# Side-chain substitutions in a minibinder against TrkA

The target is the bacterial Trk system potassium uptake protein TrkA.

Target sequence: MSRYVVIGLGKFGSWVAKTLEALGHEVIAIDSDALLVDRHAEFVSRAVEGDGTDPVVLRGAGAAEADAAVVSMGENLAASILATVALRDLGIHSLYVKAAGDAEGRALNALGVTEVIVPEKEAGVRLAHRLGAQEVLDYQPLGSDSSIQEIAVPQAWVGQTLRELAPRVHHGVQVIGVRCALTESVQVPPDPDAPLKDSDSLVVAGADAALAKLAGH

Starting binder sequence: SEEEEFEILLEAFHKGFRRYERNGKTPEDYRMIPRAAEVLSAFTWGEDLGPYADFDPSDYDDD

Modelled complex:
């Protein structure tokens, strides 16, 4: 169990706050819009109406005792910067800040935060990989050059087992699981001795170049 | 270009923030931060700087 402060109860902040509470953590949610605060009062441990850039508001809400903070102040870069500075001044160094785009993200990164999240970019890139990259069924980045992807079983692998294929050694990728098309269930860890079917898909991790080569690029 | 202008504003903001932290978070150094934050915010939205039309990035240089 941990304590979190979530500043901003727009769509992103709202989902973060509710999900953290559902995971069994304590959330202090702060927003200047009284209606948003009222709507969230039943979903979070504490909902506070106030200016999240104001250190007095943050301290009064109990932010100084939080293990981490999330800043999600929508389209207002200046407010996001000021809230982040105020949280750092309170001694919170585990800081996650939403940015509307790359330029805003660069400004927020200058504050030395734990992570800047650009949700629209992340979702858009993920969708584009699913739509435009043949053989890629799902995509999850792991830093700048690596990802976890769900790809169709390569035609050359059909009928073989993961033990025979040795993907780590021969392809530089780690097969995490195999999804059966008929049941739609994913077996994690995969059975290394089960022959792969052309209807299956693979959940694999690796460098993007290795995964692209495997997916038919 | 807009990218070059953004870099200048970003550097000014970063200098102000680093000075604030390095010098012990004084109120004097703090007041430079909201000004640069507002300018960056207005610039990323393509807005007129309005009350920040006199913003001078060199004010953030170390002396």
């Amino acid at each position: 169990m941990s304590r979190y402060v979530v500043i901003g109860l727009g769509k992103f902040g709202s989902w973060v706050a509710k999900t953290l509470e559902a995971l069994g953590h304590e959330v202090i949610a702060i927003d200047s819009d009284a209606l948003l605060v009222d709507r969230h009062a039943e979903f979070v441990s504490r909902a506070v109406e106030g200016d999240g850039t104001d250190p007095v508001v943050l301290r009064g809400a109990g932010a100084a005792e939080a293990d981490a903070a999330v800043v999600s102040m929508g389209e207002n870069l200046a407010a996001s910067i000021l809230a982040t500075v105020a949280l750092r001044d309170l001694g919170i160094h585990s800081l996650y800040v939403k940015a509307a785009g790359d330029a805003e993200g660069r400004a927020l990164n200058a504050l030395g935060v734990t992570e800047v999240i650009v949700p629209e970019k992340e979702a858009g890139v993920r969708l584009a990989h699913r739509l435009g990259a043949q053989e890629v069924l799902d995509y999850q980045p792991l830093g700048s050059d690596s990802s976890i992807q769900e790809i169709a079983v390569p035609q050359a692998w059909v009928g073989q087992t993961l033990r025979e294929l040795a993907p780590r050694v021969h392809h530089g990728v780690q097969v995490i699981g195999v999804r059966c098309a008929l049941t739609e269930s994913v077996q994690v860890p995969p059975d290394p001795d089960a022959p792969l079917k052309d209807s299956d898909s693979l959940v694999v991790a690796g460098a993007d170049a290795a995964l692209a080569k495997l997916a038919g690029h | 270009s807009e990218e070059e202008e953004f870099e200048i504003l970003l550097e000014a903001f970063h200098k102000g923030f680093r000075r604030y932290e390095r010098n012990g978070k004084t109120p004097e150094d703090y007041r430079m931060i909201p000004r640069a934050a507002e300018v960056l915010s207005a610039f990323t939205w393509g807005e007129d700087l309005g009350p920040y039309a006199d913003f001078d990035p060199s004010d953030y240089d170390d002396d």

All structures and binding effects described here are computed predictions, and none is an experimental measurement.

1. The starting design is the first template, meaning the best design so far, on which a variant is built and against which it is judged. E21A removes a glutamate in binder helix 1 that forms a salt bridge with target R88. The result is a large predicted loss, and E21 stays. The model cannot place this variant reliably, probably because alanine has neither the charge nor the reach to pair with arginine.

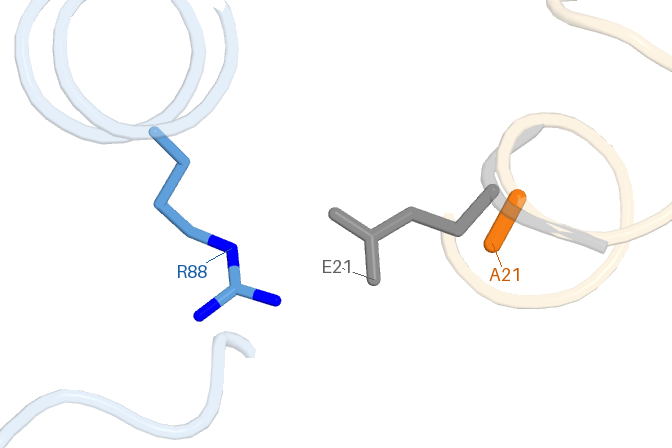
E21A is laid onto the template's pose beside target R88, with the old side chain gray, the new one orange and the target residue blue. Only one of the repeated predictions is pictured each time, with dashes for its possible hydrogen bonds; the discussion ignores those that don't recur across predictions.

2. I33Y puts tyrosine in binder helix 2, where isoleucine only grazes target L82 and V85. This is predicted to weaken binding greatly, so the template is unchanged. No dependable bound structure emerges. A lightly contacting position need not have spare room, and the ring may not fit here.

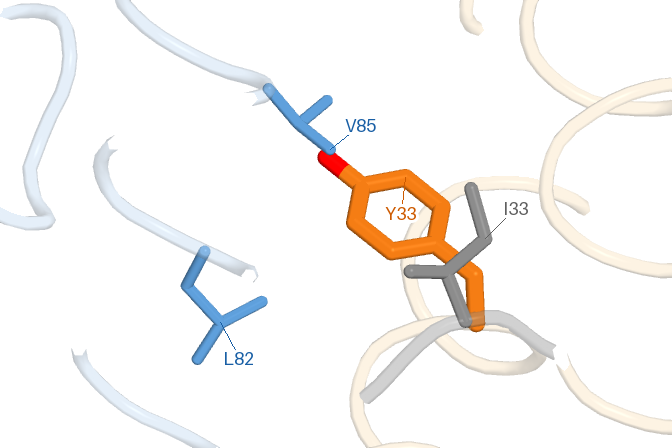
I33Y is shown with target L82 and V85.

3. In helix 1, H14F replaces a histidine resting against target A110 with phenylalanine. The substitution is predicted to impair binding severely and is dropped. The variant's placement is uncertain, but one possibility is that a rigid, wholly nonpolar ring suits this site poorly.

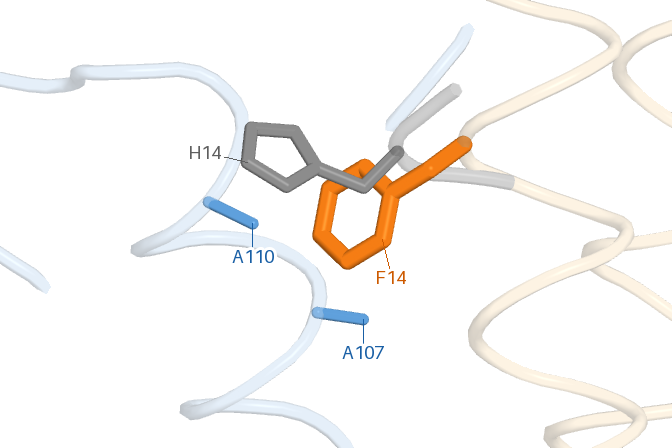
H14F appears beside target A107 and A110.

4. L40V shortens a helix 2 leucine that lightly brushes target L77 and A107. A predicted loss follows, and leucine is retained. The model settles on no convincing complex. Valine branches close to the backbone and favors helices less than leucine does, so the cost may lie partly in the binder's own fold.

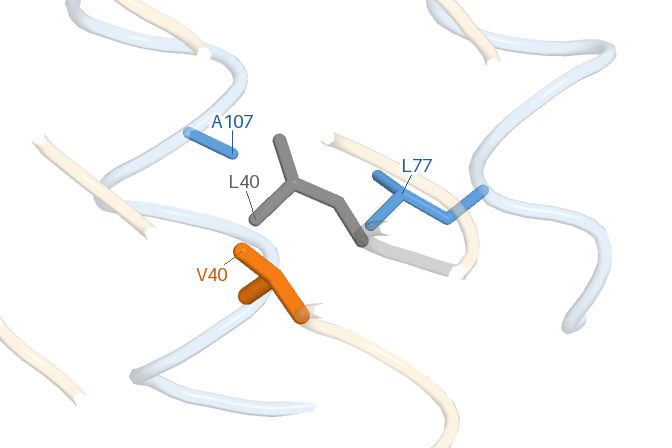
L40V is drawn with target L77 and A107.

5. E38I exchanges a helix 2 glutamate, which lies against target A78, for isoleucine. Binding is predicted to weaken sharply, and the template keeps E38. There is no trustworthy pose to inspect. Contact with an alanine does not make a site hydrophobic, and this one may be exposed enough to prefer a flexible, polar side chain.

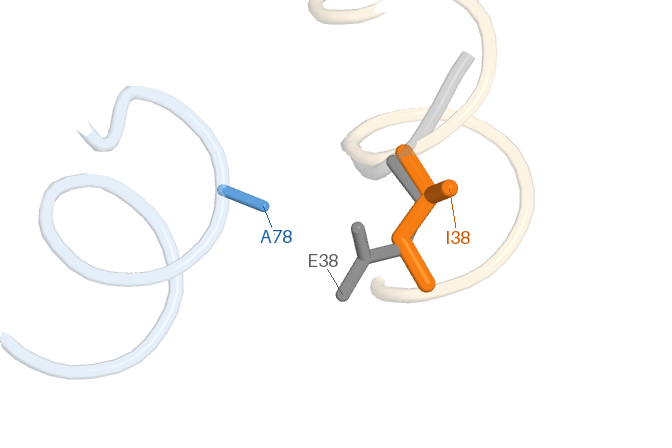
E38I is shown next to target A78.

6. H14K swaps the helix 1 histidine on target A110 for lysine. It is predicted to improve binding, and this variant becomes the template. Lysine also lies against A110, so the contacts alone do not explain the gain. Its slender chain may fit more easily than a ring while leaving its charged tip in water.

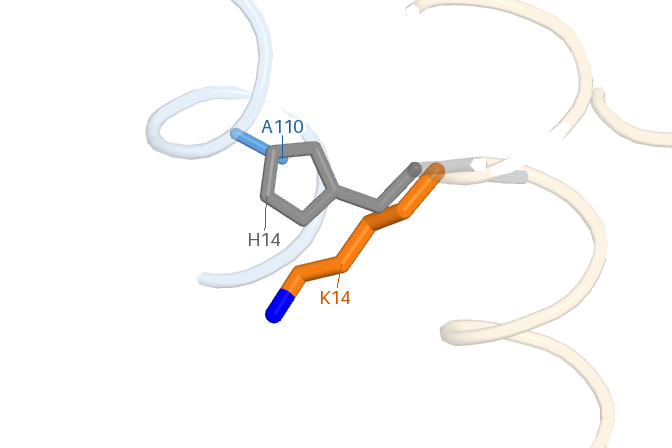
H14K is pictured with target A110.

7. F13I replaces a helix 1 phenylalanine that sits against target I81 and L111. The predicted loss is large, so F13 remains. The variant cannot be positioned with confidence. Isoleucine is also hydrophobic, which suggests that the ring's reach and flat shape matter for covering this patch.

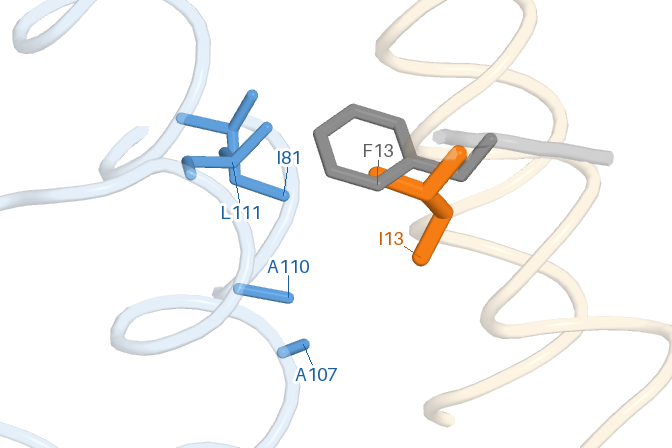
F13I is shown among target I81, A107, A110 and L111.

8. L10A trims a helix 1 leucine in contact with target A107 to a methyl group. This is predicted to impair binding heavily and is not kept. No reliable binding arrangement is found. With only a small alanine opposite, the binder probably has to supply the bulk that fills the space between the helices.

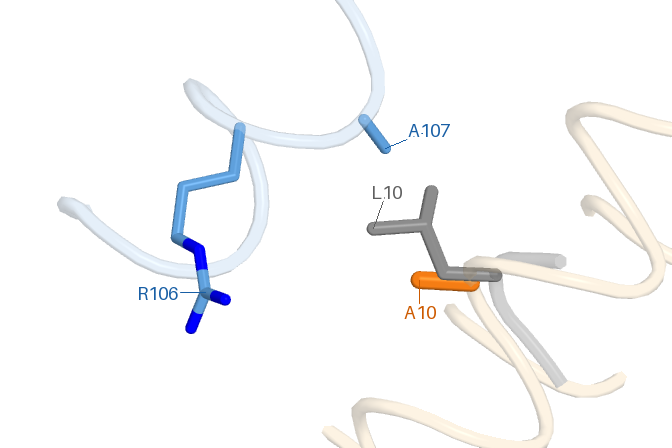
L10A appears with target R106 and A107.

9. K25H alters a binder loop lysine that makes a salt bridge with target D89. The variant is predicted to weaken binding, and lysine stays. Histidine touches D89 and hydrogen bonds to it; elsewhere, binder W45 gains contact with target A100 and binder T44 loses target E104. A mostly neutral histidine likely cannot make up for the lost charge pair.

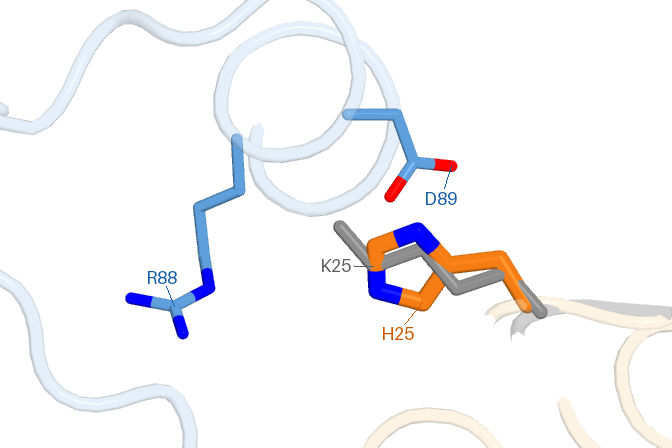
K25H is drawn beside target R88 and D89.

10. T44L places leucine in helix 2, where threonine rests on target E104. It brings a predicted gain and joins H14K in the template. Leucine reaches target A103 as well as E104. Binder F13 also picks up target A107, while binder F6 and S41 lose contact with target R106 and A78, respectively. Wider nonpolar coverage and leucine's preference for helices could both contribute.

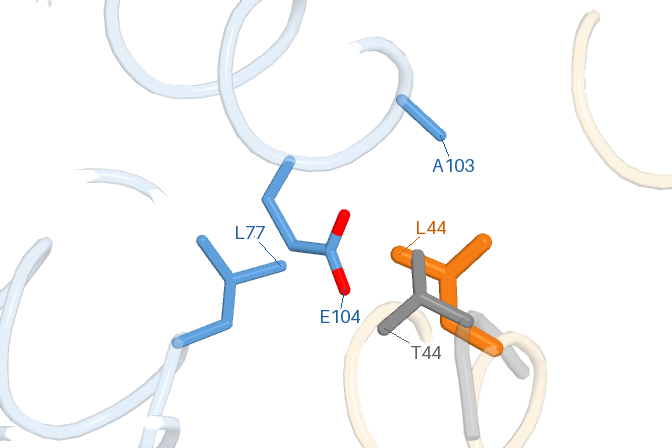
T44L is shown with target L77, A103 and E104.

11. P34R substitutes arginine for a helix 2 proline that contacts target L82. Binding is predicted to strengthen, and the substitution is carried forward. Arginine keeps the L82 contact, and binder Y20, Y30 and S41 now meet target V85, L82 and A78, respectively. Removing proline's backbone constraint may let the helices seat more closely.

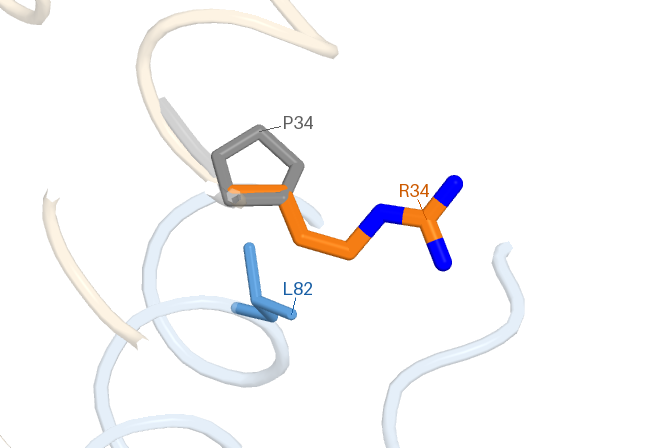
P34R is pictured beside target L82.

12. K14W puts tryptophan in place of the helix 1 lysine lying on target A110. The outcome is a large predicted loss, so the template retains lysine. Tryptophan still touches A110, but binder F13 loses target A107. Together with H14F, this suggests that bulky hydrophobic rings here disturb the neighboring packing.

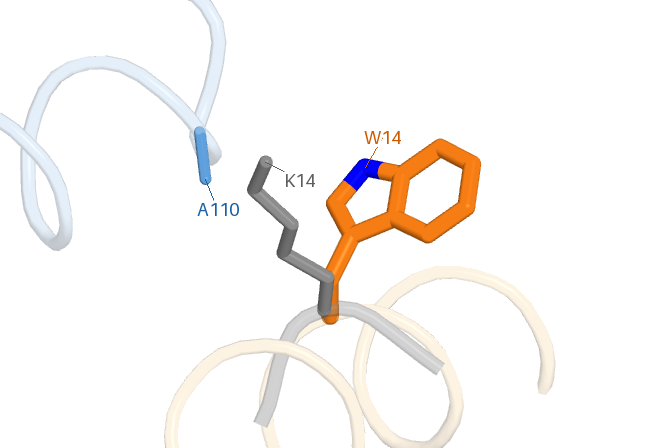
K14W is shown with target A110.

13. E38K reverses the charge of the helix 2 glutamate, which in this template only skims target A78. Predicted binding is essentially unchanged, and E38 stays. Lysine makes fuller contact with A78 to no evident benefit. Set beside E38I, this implies that a flexible, polar side chain matters more than the sign of its charge.

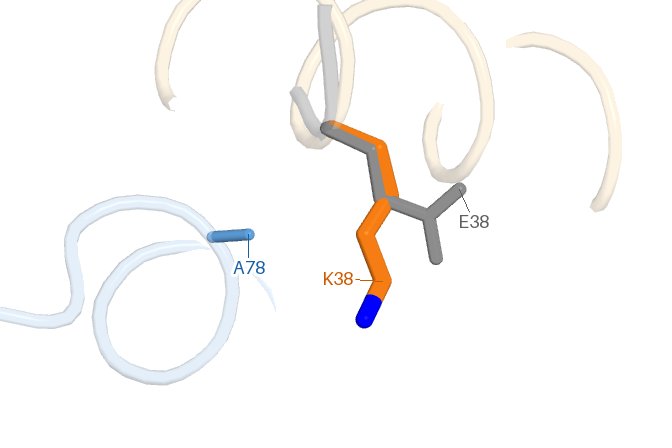
E38K appears next to target A78.

14. W45N replaces a helix 2 tryptophan that lies against target E75 and hydrogen bonds to its backbone. The substitution is predicted to improve binding and enters the template. Asparagine hardly reaches E75, so the contacts do not account for the gain. Perhaps a large ring beside this polar target loop costs more than its interactions return.

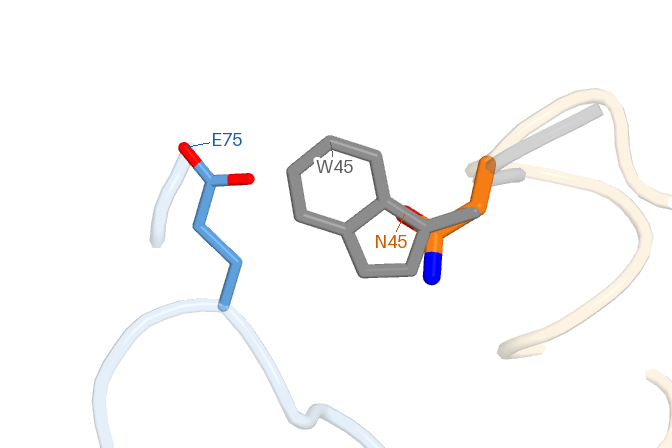
W45N is drawn with target E75.

15. Y20E introduces glutamate in helix 1, where tyrosine contacts target V85 and D89 and hydrogen bonds to the latter. A steep predicted loss leaves Y20 in place. The model finds no dependable way to seat the variant. Glutamate gives up the ring and would bring a negative charge near D89, and either could be responsible.

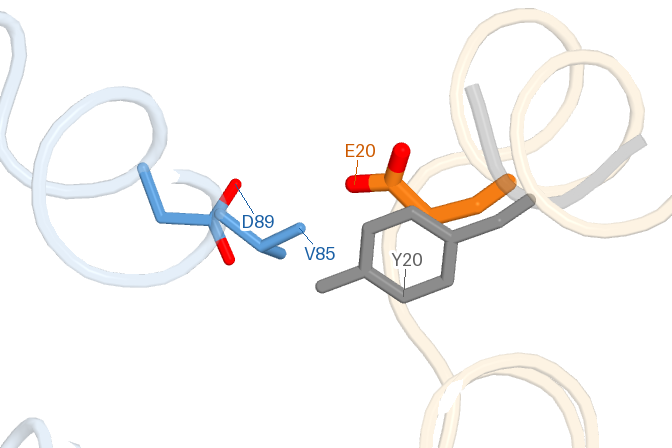
Y20E is shown beside target V85 and D89.

16. R34L changes the helix 2 arginine on target L82 to leucine. This is predicted to impair binding, and arginine is kept. Leucine touches L82 too, leaving the difference unexplained by contacts. Arginine's length or charge may therefore offer something beyond the mere absence of proline.

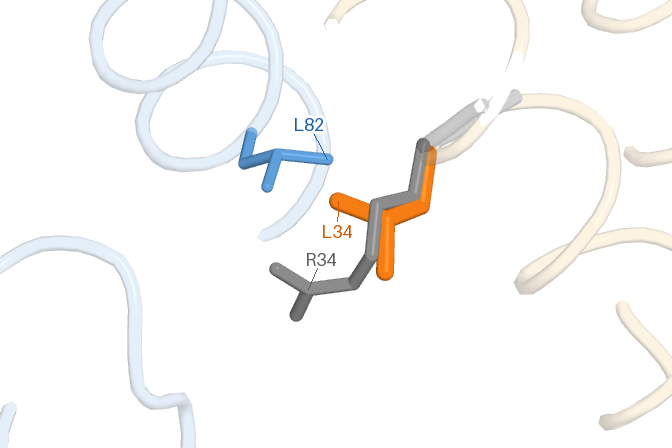
R34L is pictured with target L82.

17. F17R puts arginine in place of a helix 1 phenylalanine nestled among target V85, R88 and L111. Binding is predicted to weaken greatly, and the template stands. Arginine touches L111 and hydrogen bonds to the backbone of target A110 and L111, but it sits close to the positive R88. Binder E21 loses its salt bridge to R88, while binder L10 and F13 lose target R106 and A107, respectively. Repulsion and lost packing probably outweigh the new hydrogen bonds.

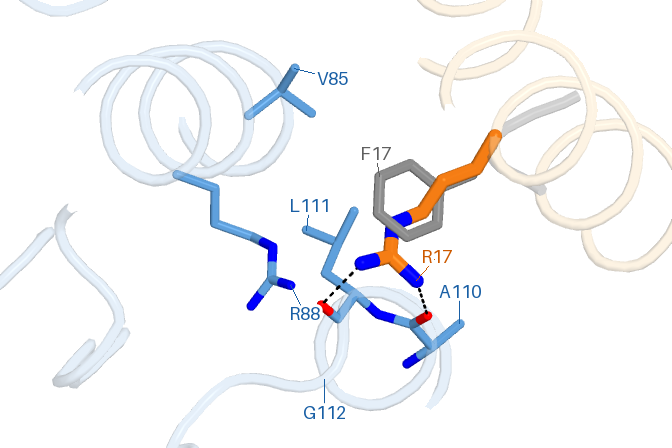
F17R is shown among target V85, R88, A110, L111 and G112.

The best design overall is H14K+P34R+T44L+W45N, with a large predicted gain over the start and a confidently modelled interface.

Final binder sequence: SEEEEFEILLEAFKKGFRRYERNGKTPEDYRMIRRAAEVLSAFLNGEDLGPYADFDPSDYDDD

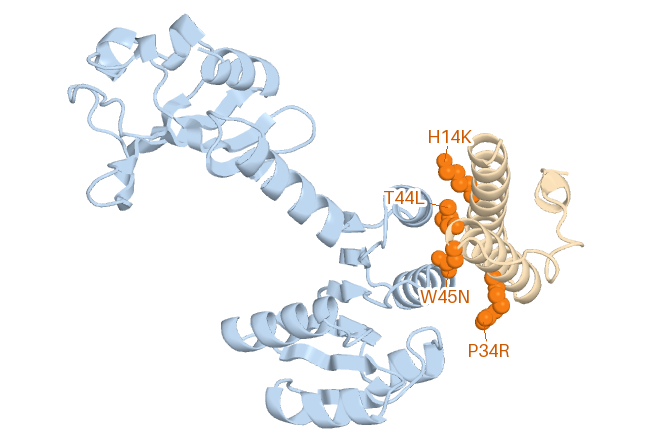
The final complex shows the target in pale blue and the binder in pale orange, with orange spheres for the side chains that differ from the start.

The predictions favor a binder that covers the target's nonpolar helical surface with substantial hydrophobic side chains from helix 1. Binder L10 lies on target R106 and A107, binder F13 on target I81, A107 and L111, and binder F17 on target V85, R88 and L111. Beside this core they favor matched polar partners: binder E21 for target R88, and binder Y20 and K25 for target D89. Shrinking the core residues, removing those salt bridges or placing like charges near R88 or D89 is expected to weaken binding.

Elsewhere on the binder, the predictions prefer lysine at 14, arginine at 34, leucine at 44 and asparagine over tryptophan at 45, while position 38 accepts a flexible side chain of either charge. They disfavor large hydrophobic rings at 14, tyrosine at 33, isoleucine at 38 and valine in place of leucine at 40.